Mutations in a minibinder against a GrpB family protein

Target, a GrpB family protein: MQIVVEDYNPEWEKQFNELKSVYKTKLKHIDIQIEHVGSTSVPGLAAKPIIDIDIIVENQDDVRKVINCLQVLGYEHQGDLGINGREAFKRKSEAVPYVQEYDAWCRHHLYVCIRGIPSLENHLRLRNYLRDNENAVREYGKLKKSLAVKYPNDIDSYIEGKTSFITNILTKVGMSRHVSDITEQNKK

Starting binder: MEEEEEEEEEEEEDDDEEEEVQKYFEKLMARLKSKKSAKSPTVKFVLEFGDTLTKDDIYFLVRILRN

Backbone model:
């Protein structure tokens, strides 16, 4: 297993939008919001070339409806994997989601999240901070590349090397219940 | 230049990254209980928040950090 960090690629936004269009069409009768999250959603940020996608729903009944629709598209539901309010999915092949126009899709991670869960909120807060902070984006990108060079096969050291940078941001924008109170006020 | 069509990993579109995240998360939770990695920035951050970080919060921190 080797850690990959690439310079920001404008095609990532296009790839996300193509996937988003599929989900919007399939889920048109459900009140959803589709968010591009993770590092590929931040212009200028060096990242692993995998699109992270959160489909946001309002309640558990809608979670069940979305799961069924995603299974029809060819996704395999993995359950919440121990994280309440978030459902994970995987693909058996790059052909998923199955639509006539596409034989294959870029690599992507897909989750369905109930609005308001803390992990979703922290994910969005981090993304929004980075989208608004060009210097932080450059610094984080350099850090990721440096760690990937230094620890190309050591995911634990890669993760540990990023912690202070990321947690400093999360403290500023809200990570825990105490910090979340501050962040919720700032969003208003 | 990216002109080549590659077969690598397309037949295993199962995302091994979720397994990496899960494995790191389990190690982190064990370290939190044992205090073996008190110098780890990740362990230190989680411990500073005491009971205010849920298991879900910690898991998503790991996913963010893997990203």
């Amino acid at each position: 297993m080797q850690i990959v960090v690439e310079d920001y690629n404008p095609e990532w936004e296009k790839q996300f939008n193509e996937l988003k269009s599929v989900y919007k069409t399939k889920l048109k009768h459900i009140d959803i919001q589709i968010e591009h999250v993770g590092s590929t959603s931040v212009p200028g940020l060096a990242a692993k070339p995998i699109i992270d996608i959160d489909i946001i729903v309002e309640n558990q009944d809608d979670v069940r409806k979305v799961i069924n629709c995603l299974q029809v598209l060819g996704y395999e539901h993995q359950g919440d994997l121990g994280i309440n309010g978030r459902e994970a999915f995987k693909r058996k092949s790059e052909a998923v989601p199955y639509v006539q126009e596409y034989d294959a899709w870029c690599r992507h991670h897909l989750y369905v999240c109930i609005r308001g869960i803390p992990s979703l909120e922290n994910h969005l807060r981090l993304r929004n901070y980075l989208r608004d902070n060009e210097n932080a984006v450059r610094e984080y990108g350099k850090l990721k590349k440096s760690l990937a060079v230094k620890y190309p096969n050591d995911i634990d050291s890669y993760i540990e090397g990023k912690t202070s940078f990321i947690t400093n941001i999360l403290t500023k924008v809200g990570m825990s219940r105490h910090v979340s109170d501050i962040t919720e006020q700032n969003k208003k | 230049m990216e002109e080549e069509e590659e077969e690598e990993e397309e037949e295993e579109e199962d995302d091994d990254e979720e397994e990496e995240v899960q494995k790191y998360f389990e190690k982190l939770m064990a370290r939190l209980k044992s205090k073996k990695s008190a110098k780890s920035p990740t362990v230190k951050f989680v411990l500073e928040f005491g009971d205010t970080l849920t298991k879900d919060d910690i898991y998503f921190l790991v996913r963010i950090l893997r990203n």

All structures and binding effects described here are computed, not measured.

1. The binder's Tyr59 goes to Asn and Phe60 to His, both in helix 3. Both rings rest on target Ile83, and Phe60 also meets Ser119 and His123. Against the target, this form is predicted to perform far worse than the baseline, the best design so far. No reliable placement emerges, suggesting that this patch needs nonpolar bulk, though neither mutation is isolated.

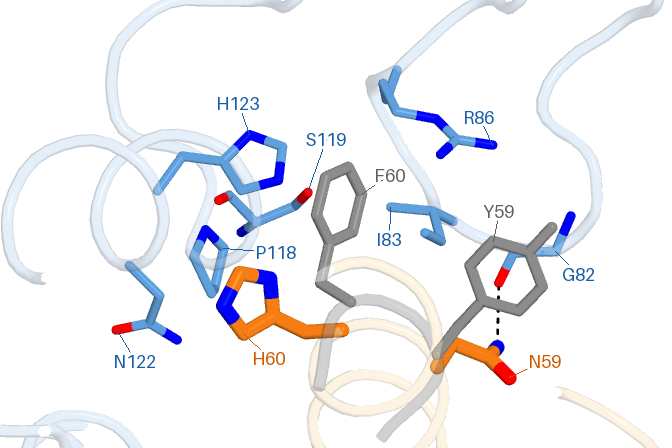
Tyr59 to Asn and Phe60 to His near target Ile83, Ser119 and His123, with old side chains gray, new ones orange and target residues blue. Each close-up shows one of several predicted models, with close polar atoms joined by dashes; the description keeps to bonds found in a majority of the models.

2. Glu13 (helix 1), which grazes target Arg107, goes to Asp. Arg63 (helix 3), which hydrogen-bonds to target Tyr111 near the like-charged Arg86, goes to Phe. Relative to the baseline, the mutant is predicted to bind about the same and is not kept. Phe63 still touches Tyr111, and relief from repulsion may offset its lost hydrogen bond.

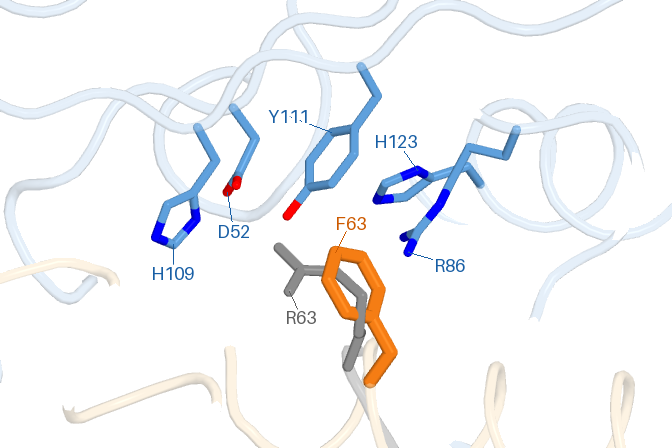
Arg63 to Phe beside target Arg86 and Tyr111.

3. Glu18 (helix 1), hydrogen-bonded to target Tyr111, goes to Gln. Following this mutation, the binder is predicted to bind more weakly. Gln18 bonds to the target's Phe89 backbone instead, perhaps because a neutral amide is a poorer partner for the tyrosine hydroxyl.

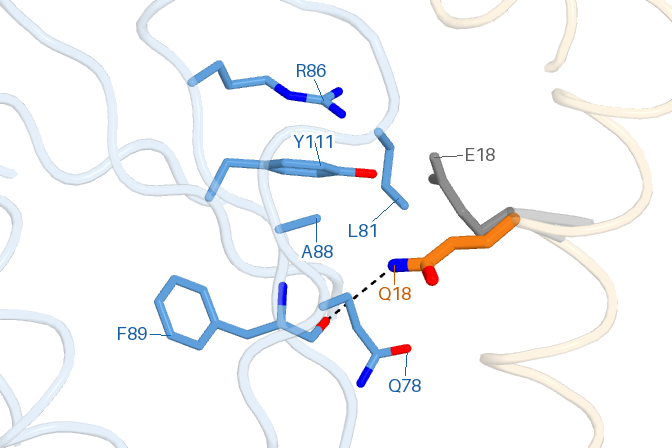
Glu18 to Gln near target Phe89 and Tyr111.

4. In helix 1, Glu13 goes to Asp and Asp14 to Gln. The originals only brush target Arg107 and Arg91, respectively. With these mutations, modelled binding appears unaffected, and the baseline stands. Gln14 reaches target His109 while Asp13 makes no lasting contact, so this stretch seems tolerant.

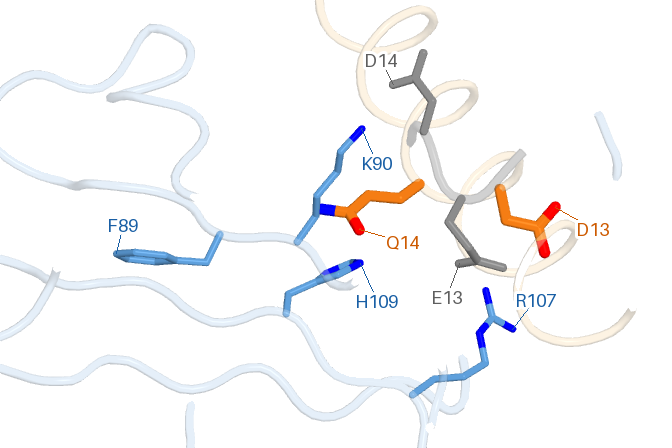
Glu13 to Asp and Asp14 to Gln near target Arg107 and His109, with the old binder overlaid on the new pose.

5. Asp14, at the edge of target Arg91, goes to Leu. Phe45 (helix 2), lying against target Thr167 and Met175, goes to Tyr. The pair is expected to leave affinity intact and is not adopted. Leu14 skims target Ser93, and Tyr45 keeps Thr167 but loses Met175, apparently at little cost.

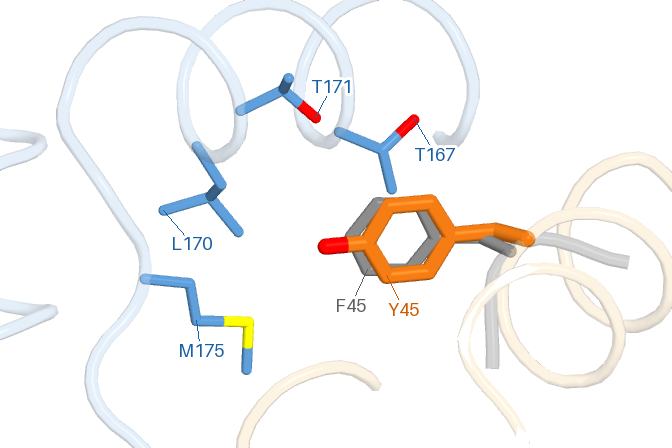
Phe45 to Tyr beside target Thr167 and Met175.

6. In helix 3, Lys55, just touching target Gly82, goes to Gly, and Tyr59, on target Ile83, goes to Glu. Predicted binding trails that of the baseline. The mutant has no dependable pose. Glycine may loosen the helix, or a charge may sit poorly against isoleucine.

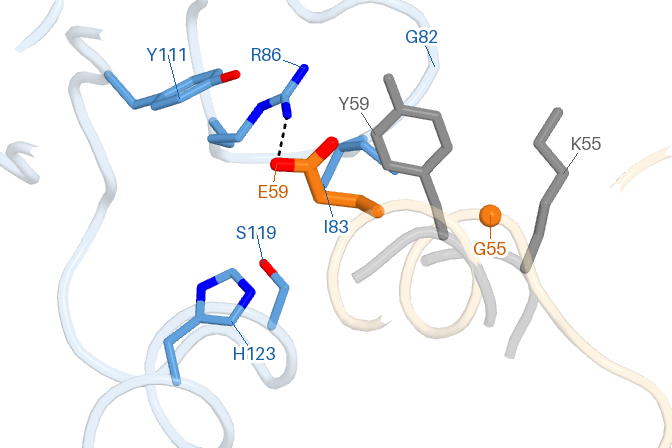
Lys55 to Gly and Tyr59 to Glu near target Gly82 and Ile83.

7. Lys27 (helix 1), salt-bridged to target Asp156, goes to Leu. Leu65 (helix 3), nestled among Ile159, Lys162, Thr163 and Ile166 on a target helix, goes to Phe. This form is predicted to perform far worse than the baseline. Its position on the target is uncertain, and either the missing charge pair or an oversized ring could be responsible.

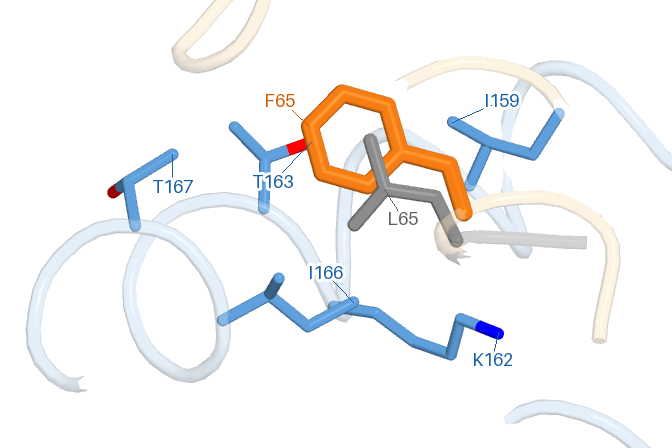
Leu65 to Phe among target Ile159, Lys162, Thr163 and Ile166.

8. Phe60, in contact with target Ile83, Ser119 and His123, goes to Trp. Relative to the baseline, the mutant is predicted to bind better, and it becomes the new baseline. Trp60 keeps those partners, reaches Asn122, Leu170 and Met175, and hydrogen-bonds to the Ser119 backbone. The larger indole probably fills spare room while offering an NH donor that phenylalanine lacks.

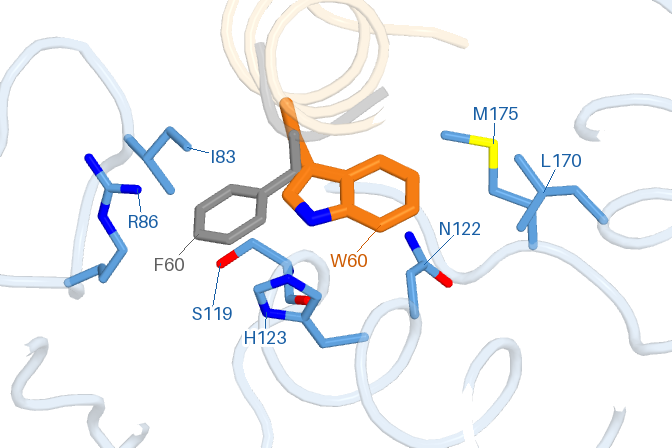
Phe60 to Trp among target Ile83, Ser119, Asn122, His123, Leu170 and Met175.

9. Tyr24 (helix 1) goes to Met. Its ring covers target Asp156, Ile159 and Glu160, and it hydrogen-bonds to Glu160. Following this mutation, predicted binding is weaker. Met24 retains only Ile159, suggesting that a flexible chain covers this helix face less well than a flat ring.

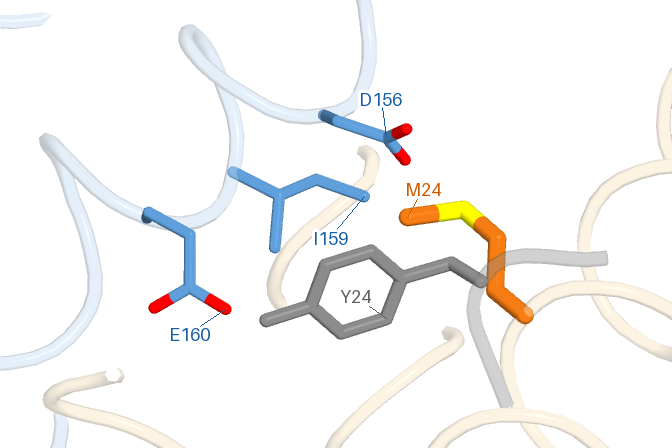
Tyr24 to Met against target Asp156, Ile159 and Glu160.

10. In helix 3, Asp56 goes to Ser and Ile64 to Val. Asp56 bonds to the target's Asn84 backbone and touches His178, while Ile64 leans on target His123. With both mutations, modelled binding appears enhanced, and they are carried forward. Ser56 preserves the backbone bond, and Val64 only grazes target Leu126, Lys162 and Ile166. The contacts do not explain the gain.

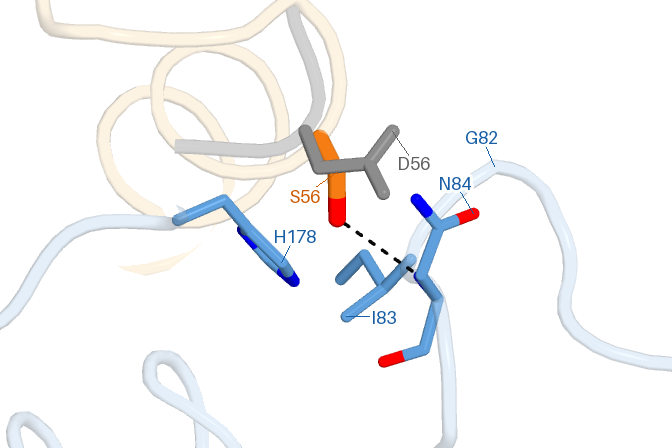
Asp56 to Ser near target Asn84 and His178.

11. Glu9 (helix 1), which has no stable target partner, goes to Pro. Leu65, set among target Ile159, Lys162, Thr163 and Ile166, goes to Val. The pair is expected to lower affinity. Val65 keeps the same neighbours but may fill the space less fully, or proline may disturb helix 1.

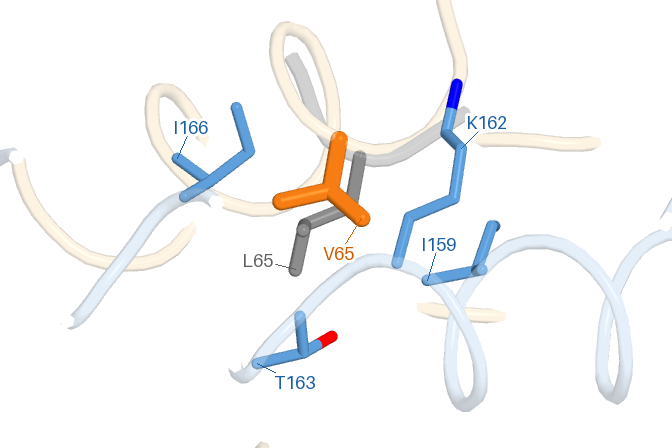
Leu65 to Val among target Ile159, Lys162, Thr163 and Ile166.

12. Tyr24, spanning target Asp156, Ile159 and Glu160, goes to Arg. Phe49 (helix 2), against target Arg177, goes to Leu. Predicted binding falls short of the baseline. Arg24 forms a salt bridge with Asp156, but Leu49 leaves Arg177 and the binder shifts, breaking the links from its Glu17 to target Lys48 and its Ser40 to target Glu160. The new charge pair seems not to repay these losses.

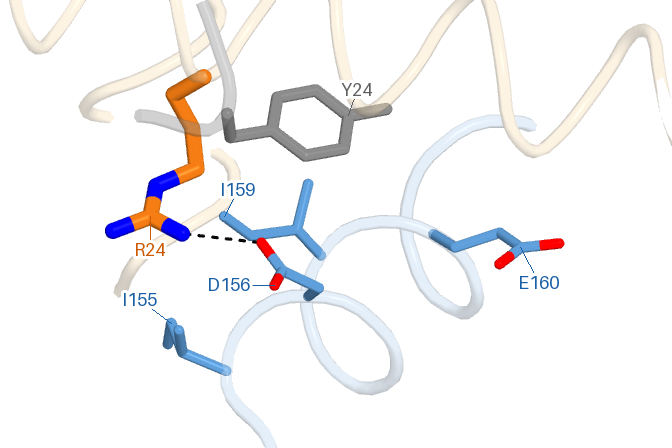
Tyr24 to Arg near target Asp156, Ile159 and Glu160.

13. In helix 1, Glu8, with no persistent target contact, goes to Lys, and Glu10, which brushes target Arg107, goes to Arg. This form is predicted to perform on a par with the baseline and is set aside. Arg10 pairs with target Glu94, while binder Arg31 loses its bridge to target Glu160, possibly an even trade.

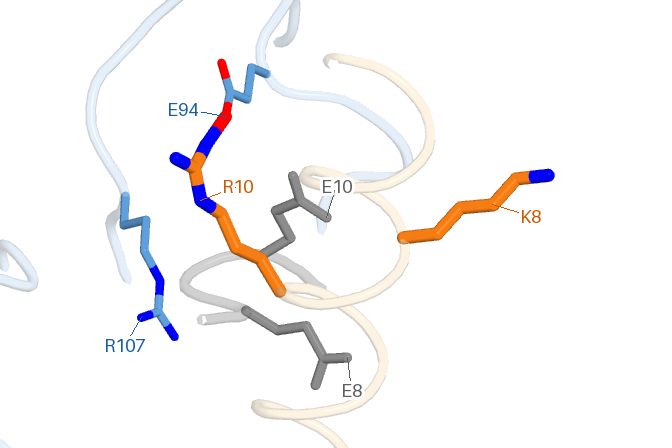
Glu8 to Lys and Glu10 to Arg, shown with target Glu94 and Arg107.

14. Leu65, whose side chain meets target Ile159, Lys162, Thr163 and Ile166, goes to Thr. Relative to the baseline, the mutant is predicted to bind worse. Thr65 keeps a backbone hydrogen bond to Lys162, but its side chain nestles only against Ile166. Together with the Phe and Val mutants, this points to a site suited to leucine's size and nonpolar character.

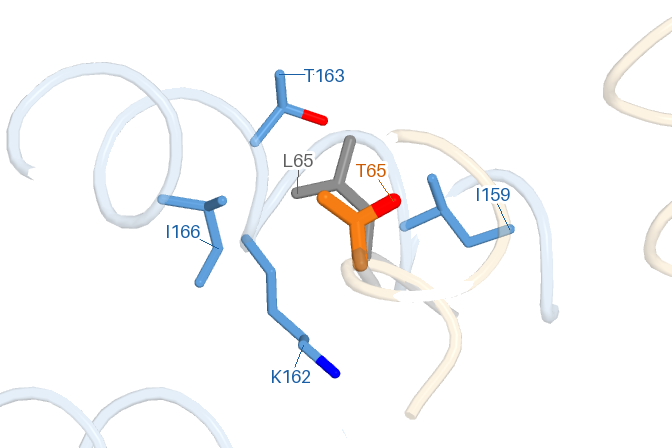
Leu65 to Thr among target Ile159, Lys162, Thr163 and Ile166.

15. In helix 1, Tyr24 goes to Phe and Arg31 to Ser. Tyr24 hydrogen-bonds to target Glu160, and Arg31 forms a salt bridge with it. Following these mutations, the binder is predicted to bind more strongly and becomes the baseline. Both polar links vanish, yet Phe24 still covers Asp156, Ile159 and Glu160, and binder Pro41 settles against Glu160. The ring seems to matter more than its hydroxyl, although the gain cannot be assigned to either mutation.

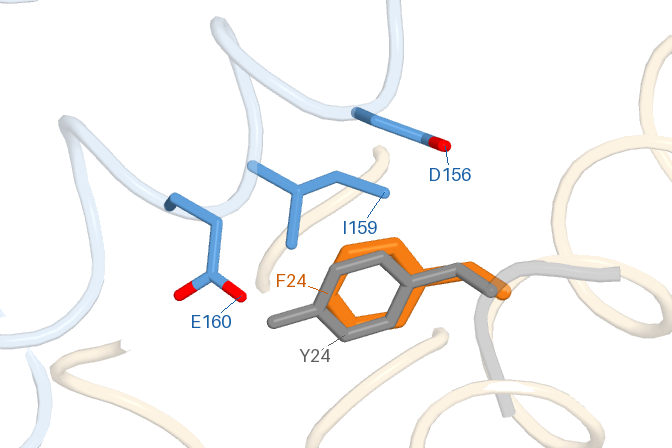
Tyr24 to Phe against target Asp156, Ile159 and Glu160.

16. Glu17 (helix 1), salt-bridged to target Lys48 and Arg107 and hydrogen-bonded to His109, goes to Gln. Thr52, a loop residue bonded to target Arg177, goes to Ile. With this pair, modelled binding appears diminished. Gln17 only skims its former partners, and Ile52 touches Arg177 without bonding. Losing the acid between basic residues is a plausible cause, though Ile52 may contribute.

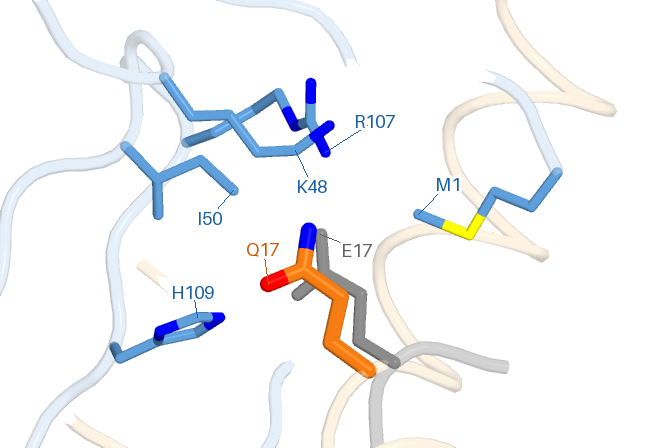
Glu17 to Gln near target Lys48, Arg107 and His109.

17. In helix 3, Tyr59, on target Ile83, goes to Met. Arg66, which touches target Ile155 and Ile159 near the like-charged Lys48, goes to Ala. The pair is expected to raise affinity and joins the baseline. Met59 lies along both Gly82 and Ile83, while Ala66 keeps Ile159 and bonds to Lys48 through its backbone. Reduced repulsion, a closer nonpolar fit or both may account for this.

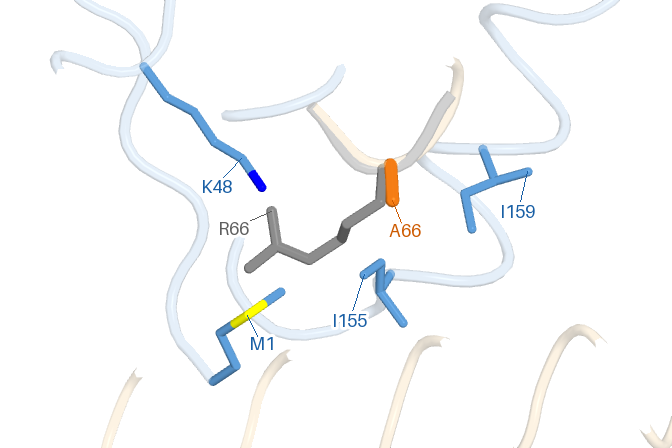
Arg66 to Ala near target Lys48, Ile155 and Ile159.

18. Loop residue Ser40, hydrogen-bonded to target Glu160, goes to Arg, and Phe49, now only grazing target Arg177, goes to Trp. Predicted binding resembles that of the baseline, which is retained. Arg40 forms a salt bridge with Glu160, and Trp49 rests on Met175 and Arg177. Binder Thr42 loses its bond to target Thr163, which may cancel the gains.

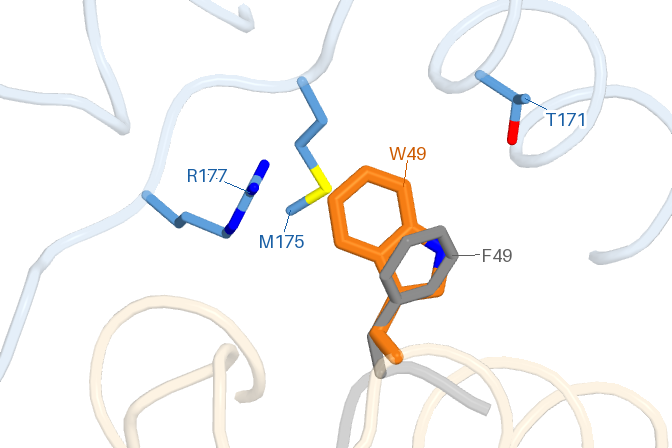
Phe49 to Trp near target Met175 and Arg177.

The best design is mutant 17, predicted to bind far better than the start and modelled with a confident interface. It carries Tyr24 to Phe, Arg31 to Ser, Asp56 to Ser, Tyr59 to Met, Phe60 to Trp, Ile64 to Val and Arg66 to Ala.

Final binder: MEEEEEEEEEEEEDDDEEEEVQKFFEKLMASLKSKKSAKSPTVKFVLEFGDTLTKSDIMWLVRVLAN

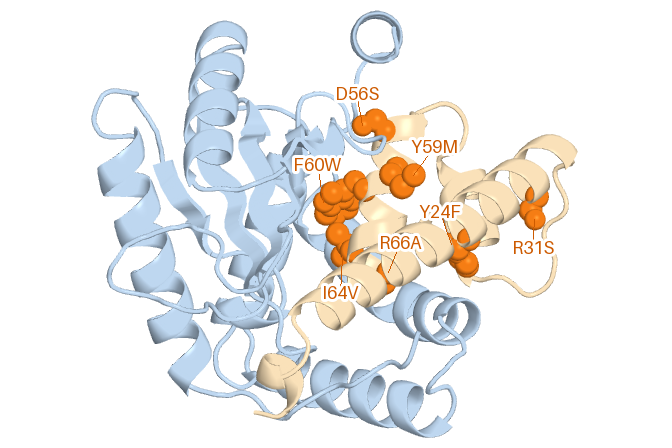
The final complex, with the target pale blue, the binder pale orange and side chains that differ from the start as orange spheres.

The predictions favor a binder anchored by nonpolar side chains. Helix 3 supplies Trp60 between target Ile83, His123 and Met175, the only gain traced to a single mutation, along with Leu65 between target Ile159 and Ile166 and Met59 against the Ile83 loop. Helix 1 needs an aromatic ring at 24, over target Asp156 to Glu160. Around these anchors, the models favor keeping acids at binder positions 17 and 18, and probably Lys27 opposite target Asp156. Small residues suit 56, 64 and 66, though each was changed only as part of a pair.

The same predictions argue against polar replacements at 59, a smaller ring at 60, a non-aromatic residue at 24, departures from leucine at 65 and perhaps a positive charge next to target Lys48. Much of this evidence also comes from double mutants. No mutant that adds a salt bridge at its mutated position (10, 24 or 40) improves predicted binding, so a close fit at the anchors looks more valuable than extra charge pairs.